User: A histidine flanked by arginines marks this site on phosphohistidine phosphatase. How do mutations in a 63-residue minibinder change its fit there?
Target: MKYITLIRHAAAVHDSSYRDYDRPLRQKGIDKARLNTERLTSLGFQPDLIISSPAERALQTAEIFISESGCGLAPEDILQLESLYLPSPGDILECIQDIDERFSDVFLFSHNNGLSWAAQELSDDRSILMPTGAAVRIELNIDSWQDTAFGKGRRLDFLP
Starting binder: MTREERELEELKENVRDAVEDAPDNGAAQEARRLYEEFLAAVGAGDRERTRALAAEIILTFDR

Predicted structure:
Amino acid sequence: MKYITLIRHAAAVHDSSYRDYDRPLRQKGIDKARLNTERLTSLGFQPDLIISSPAERALQTAEIFISESGCGLAPEDILQLESLYLPSPGDILECIQDIDERFSDVFLFSHNNGLSWAAQELSDDRSILMPTGAAVRIELNIDSWQDTAFGKGRRLDFLP
Amino acid sequence: MTREERELEELKENVRDAVEDAPDNGAAQEARRLYEEFLAAVGAGDRERTRALAAEIILTFDR
Repeated sequence: MKYITLIRHAAAVHDSSYRDYDRPLRQKGIDKARLNTERLTSLGFQPDLIISSPAERALQTAEIFISESGCGLAPEDILQLESLYLPSPGDILECIQDIDERFSDVFLFSHNNGLSWAAQELSDDRSILMPTGAAVRIELNIDSWQDTAFGKGRRLDFLP
Repeated sequence: MTREERELEELKENVRDAVEDAPDNGAAQEARRLYEEFLAAVGAGDRERTRALAAEIILTFDR
């Protein structure tokens, strides 16, 4: 069994002085990221790999999880992939297919609308709509990450 | 509260948050317009339209 937890970045500022790539989290987003970190931790979900969009709002969401979950990873352990910046669902699938086989529980931080579509396509739940800061855990019925395909997953927890 | 009632309240909260997160003045106007339609659909008990408007709002704003 492999597990993928898809996480949409938390709420960010909308200030024209920032490039989109550089928009940081606003306080509402920080608070929700902390709340959902606590929820994920209390459910016992701890990643052995974190992958993220390099956008500031996604990195800050992942860093809050690292800081407050006790997962043992550090910010420098985050695997940053440009393909997760405003991705298609196919970009997300390819990212998952390329995960090193030593990992079994992966958190992936990225953006809508690709995340919500990927969550629907990977799982048995076509109704998933991920608001900012949301997390959805998917159990993949695969032996190898490269065998990941749409329809191979079952939705577990959804933290909107 | 029933399961359906809890799910609806959660959806309403998520939609409201997405509307408040909409960027710039043009997107904010469209978000408020869709939100008004969403609330009207909720009040009418129109489940399909409620979910369609929620999807449009949540998927479109603040990527």

Reply: The binder approaches with its first and third helices, a connecting loop and its tail. All structures and outcomes here are a model's predictions, plausible but untested by experiment.

User: In helix 1, Asp17 forms a salt bridge with the target's Lys28. What does Asp17Gln do?

Reply: The mutant ranks better and becomes the current lead. Gln17 gives up the bridge and hydrogen-bonds to target Lys32, which its longer side chain probably reaches more easily.

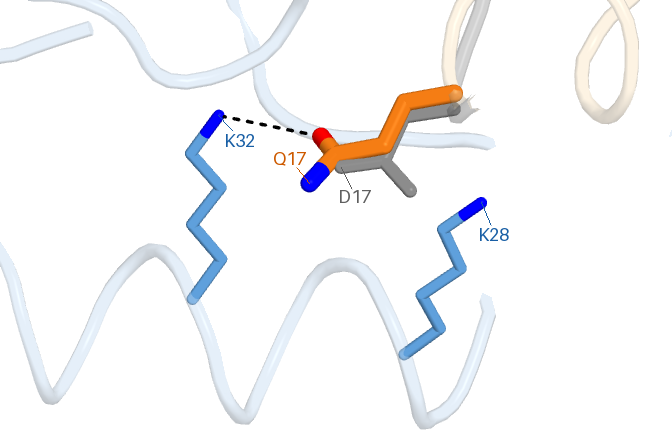
Asp17Gln with Lys28 and Lys32, showing the old side chain in gray, the new in orange and target residues in blue. Dashes in these pictures mark polar contacts in a single prediction; a bond that most other predictions lack is treated as absent in the text.

User: Arg3, early in that helix, has no steady target contact. What about Arg3Glu?

Reply: The ranking is essentially unchanged, so Arg3 stays. Glu3 finds no partner either, which may be why reversing the charge matters little.

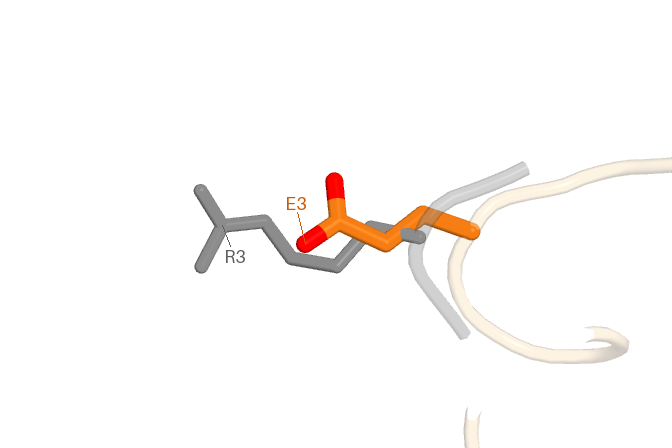
Arg3Glu, with no target residue near enough to draw.

User: Phe61, in the tail, also lacks a steady contact. And Phe61Lys?

Reply: It ranks far worse. Lys61 makes no lasting contact, while binder Leu59 leaves target Trp117 and gains a backbone hydrogen bond to Asn113. The effect seems indirect.

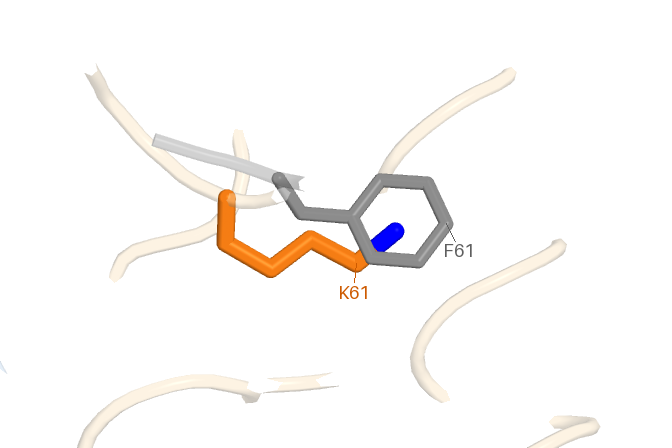
Phe61Lys, with no target residue within drawing range.

User: Next door, Asp62 only grazes the target's Arg8, His9, His14, Arg23 and Thr132. How does Asp62Ser fare?

Reply: Predicted binding is worse. Ser62 makes a backbone hydrogen bond to target Arg8, but the tail loses a negative charge that likely suits this arginine-rich pocket.

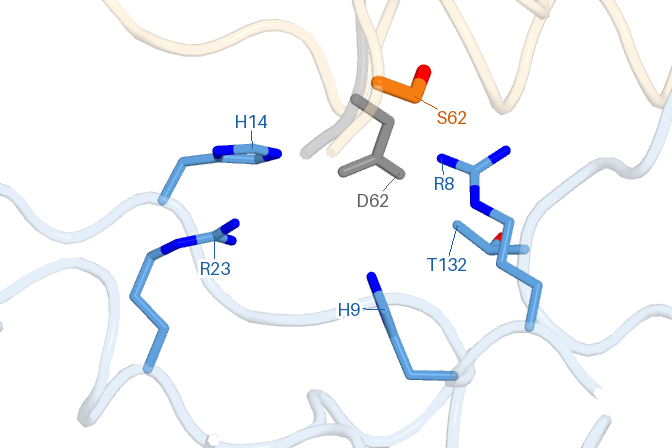
Asp62Ser amid Arg8, His9, His14, Arg23 and Thr132.

User: Consider Lys12Ile + Asn14Ser + Thr60Ser. Only Asn14, in helix 1, has a steady contact, against target Pro131.

Reply: This mutant ranks better, and all three mutations enter the current lead. Ser14 still rests on Pro131, while Ile12 and Ser60 engage nothing. Binder Glu10 meets target Pro160, and Leu59 trades Trp117 for a backbone bond to Asn113. This comparison alone cannot assign the credit.

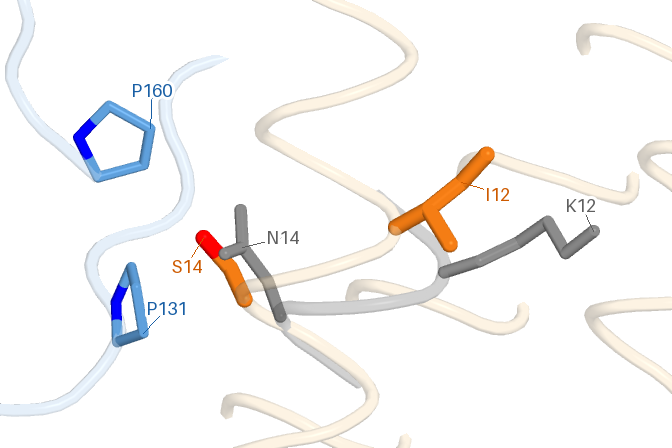
Asn14Ser and Lys12Ile, drawn with Pro131 and Pro160.

User: Besides that bond, Leu59 in the tail lies against target Asn113 and Leu129. What happens with Leu59Ile?

Reply: The mutant is predicted to bind far worse. Ile59 keeps only the packing with Asn113, and binder Ile58 loses Leu129 too. Branching near the backbone probably fits poorly, despite the similar hydrophobicity.

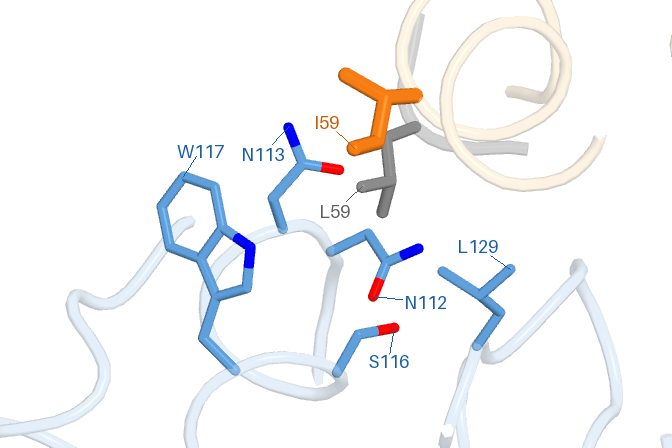
Leu59Ile among Asn113, Trp117 and Leu129.

User: What of Glu10Met + Pro23Asn + Leu59Ser? Glu10 touches target Pro160, the loop's Pro23 touches His14, and Leu59 has Asn113 and Leu129.

Reply: Together they rank far worse. Met10 adds target Phe158, but Asn23 loses His14 and Ser59 only brushes Asn113. Binder Asp21 also loses its bonds to His14 and Lys28. Either the loop or the tail could be responsible.

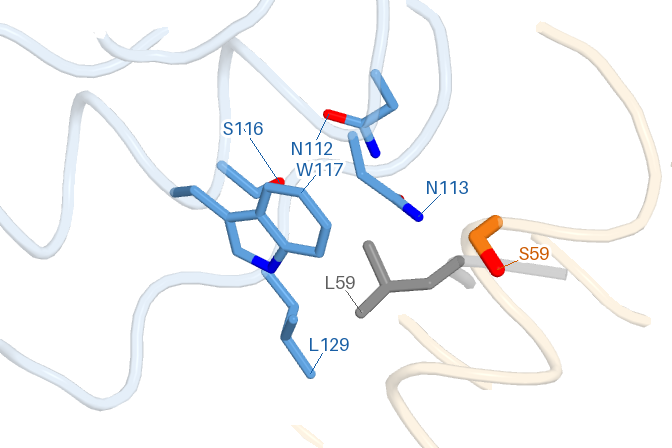
Leu59Ser with Asn113, Trp117 and Leu129.

User: Ser14 sits against target Pro131. What if Ser14Asn restores the original residue?

Reply: It ranks worse, suggesting serine contributed to the earlier gain. Asn14 still touches Pro131, but binder Gln17 loses target Lys32. A smaller side chain may let the helix settle better.

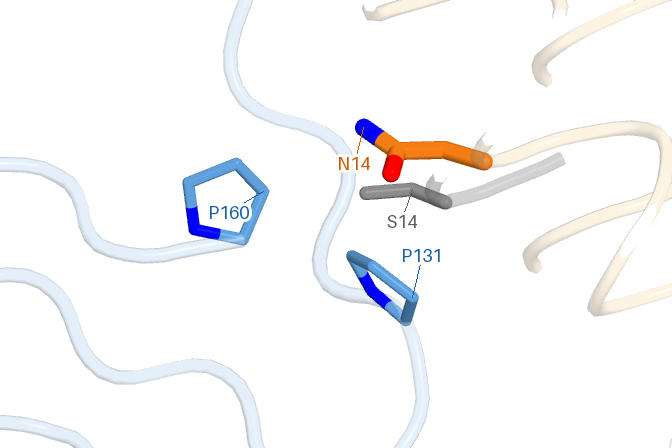
Ser14Asn beside Pro131 and Pro160.

User: Take Glu10Leu + Leu59Ser + Arg63Tyr. Glu10 touches target Pro160, and Leu59 touches Asn113 and Leu129. The terminal Arg63 contacts Leu86 and Asn112, with its backbone bonded to His9 and His111.

Reply: The combination is predicted to bind worse. Leu10 adds target Phe158, while Ser59 again loses Leu129. Tyr63 keeps those backbone bonds and adds one to Arg57, but loses Leu86 and a hydrogen bond to Asn112. Lost packing may outweigh the gains, though no mutation is isolated.

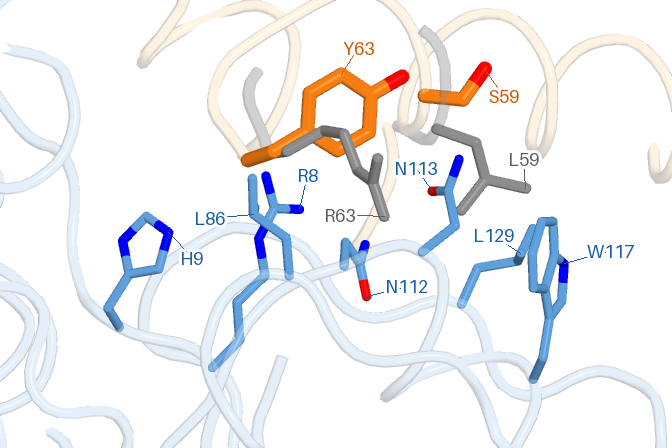
Arg63Tyr and Leu59Ser with His9, Leu86, Asn112 and Leu129.

User: Asp21, ending helix 1, bridges to target Arg26 and Lys28 and hydrogen-bonds to His14 and Thr132. Pro23 and Asp62 touch His14, and Asp62 also bonds to Arg8 and Arg23. What does Asp21Arg + Pro23Asn + Asp62Pro do?

Reply: It ranks far worse, and the binder cannot be placed reliably. Removing two acids and adding an arginine plausibly conflicts with this positive surface, though the individual effects are unknown.

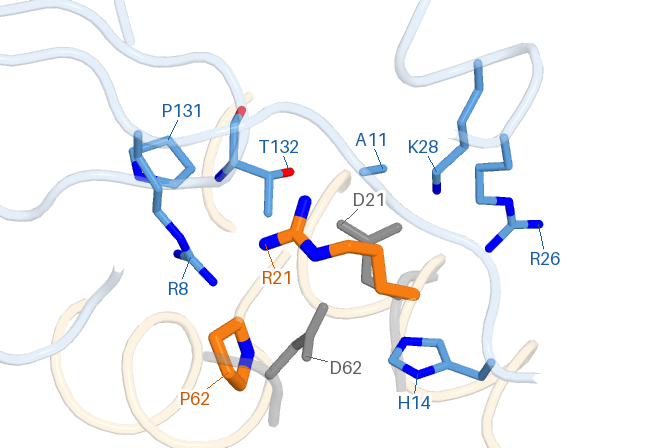
Asp21Arg and Asp62Pro overlaid on the earlier pose, with Arg8, His14, Arg26 and Lys28.

User: Back at Leu59, against target Asn113 and Leu129, how does Leu59His do?

Reply: Worse, by the predicted ranking. His59 touches only Asn113, and its polar ring is presumably a poor partner for Leu129.

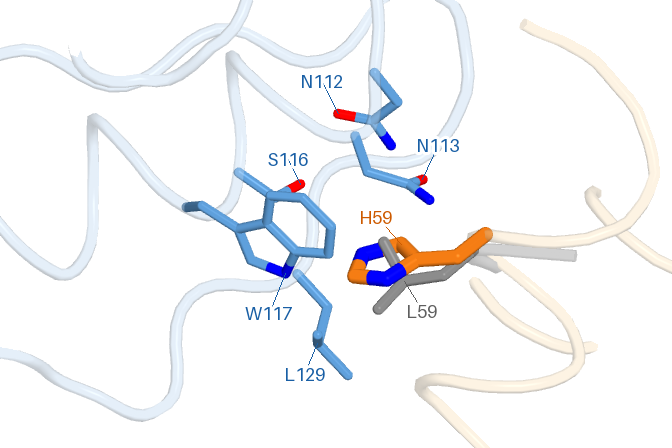
Leu59His near Asn113, Trp117 and Leu129.

User: And Asp21Ile, replacing the acid that links target His14, Arg26, Lys28 and Thr132?

Reply: Predicted binding is far worse. Ile21 contacts only Arg26, through packing and a backbone bond. Both salt bridges vanish, so the carboxylate appears important.

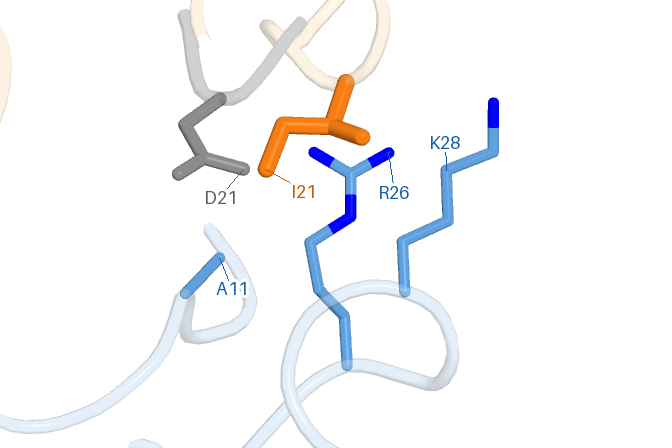
Asp21Ile with Ala11, Arg26 and Lys28, the old binder overlaid on the new pose.

User: What does Leu59Glu do where leucine meets target Asn113 and Leu129?

Reply: This mutant ranks worse. Glu59 keeps the packing and backbone bond with Asn113 but loses Leu129, pointing to that hydrophobic contact as leucine's advantage.

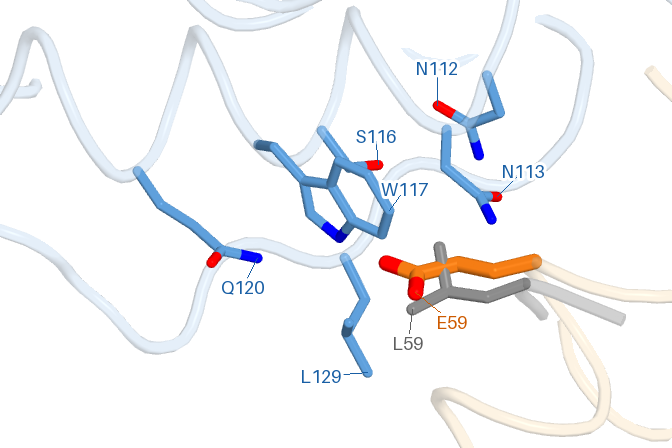
Leu59Glu with Asn113, Gln120 and Leu129.

User: Arg3 now lies near the target's like-charged Arg155. What about Arg3Trp?

Reply: It is predicted to bind worse. Trp3 escapes that pairing but finds no steady partner, and binder Gln17 and Arg63 lose hydrogen bonds to target Lys32 and Asn112. The bulky ring may shift the pose.

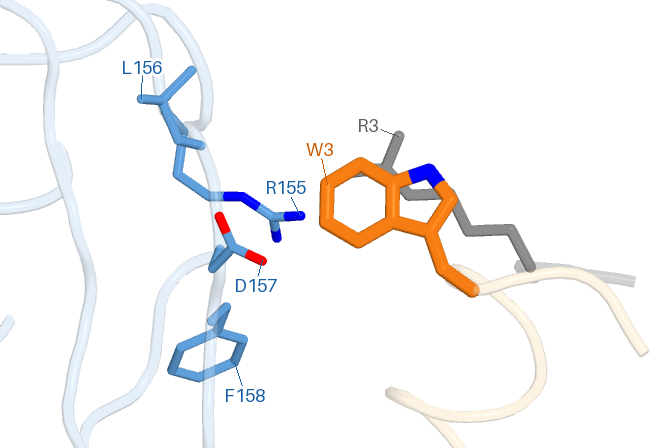
Arg3Trp near Arg155 and Phe158.

User: How does Ser14Arg + Arg51Ile + Ala54Glu fare? Ser14 touches target Pro131. In helix 3, Arg51 and Ala54 skim Leu129, and Arg51 also skims Ser127.

Reply: The trio ranks far worse. Arg14 moves to target Pro160, Ile51 has no steady contact, and Glu54 lies against Leu129. Bulk at position 14 or charge beside that leucine could be the cause.

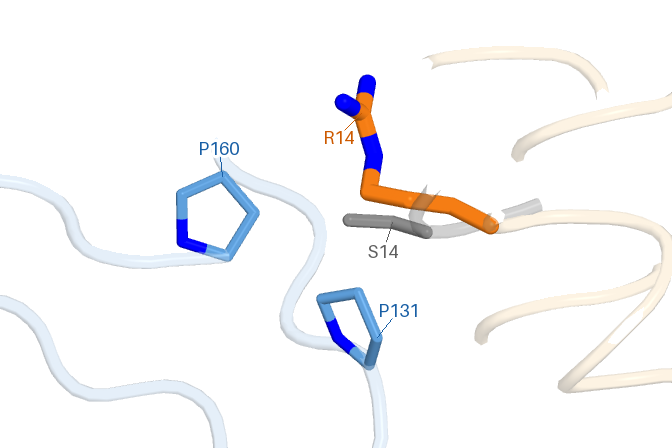
Ser14Arg with Pro131 and Pro160.

User: Phe61 still has no steady contact. What does Phe61Lys do in the current lead?

Reply: Here it ranks better and is carried forward. Lys61 remains unengaged, while helix 1 changes partners: Arg3 leaves target Arg155, but other like-charge pairs appear. The contacts don't explain the gain. Since the same mutation ranked far worse before Lys12Ile + Asn14Ser + Thr60Ser, its effect seems to depend on that background.

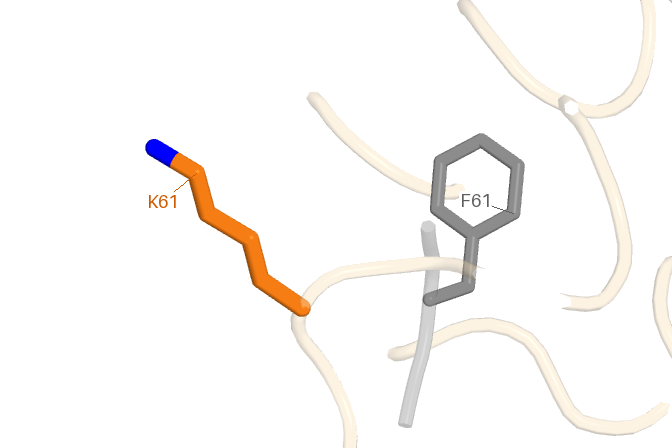
Phe61Lys, the old binder overlaid on the new pose, with no target residue near enough to draw.

User: Which design comes out best overall?

Reply: The one carrying Lys12Ile + Asn14Ser + Asp17Gln + Thr60Ser + Phe61Lys. It ranks far better than the start, with a confidently predicted interface.
Final binder: MTREERELEELIESVRQAVEDAPDNGAAQEARRLYEEFLAAVGAGDRERTRALAAEIILSKDR

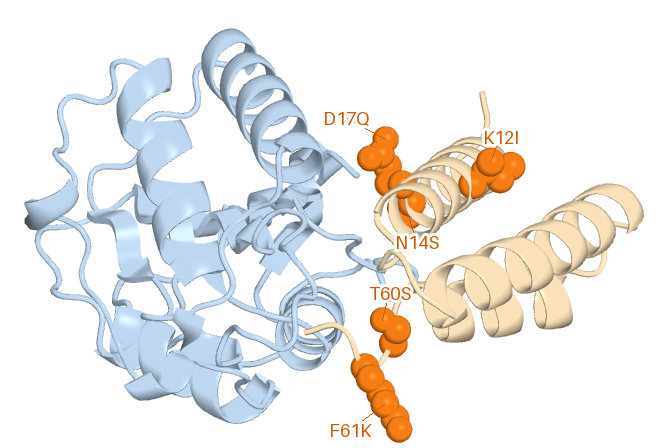
The final complex, with the target pale blue, the binder pale orange and changed side chains as orange spheres.

User: So what does this target want from a binder?

Reply: The predictions favor aspartates at binder positions 21 and 62, facing the target's positive pocket around Arg8, Arg23 and Arg26. They favor leucine at 59 against target Asn113 and Leu129, with Ile58 packing alongside. In helix 1, they prefer a small serine at 14 against target Pro131 and glutamine at 17 reaching Lys32. Binder Pro23 rests on target His14, and Arg63 bonds to His9 through its backbone, though neither is changed on its own.

They disfavor removing either aspartate, enlarging position 14, putting tryptophan at 3, or replacing Leu59, even with isoleucine. Lysine at 61 is favored only in the later background, so even a residue without steady contacts needs judging in context.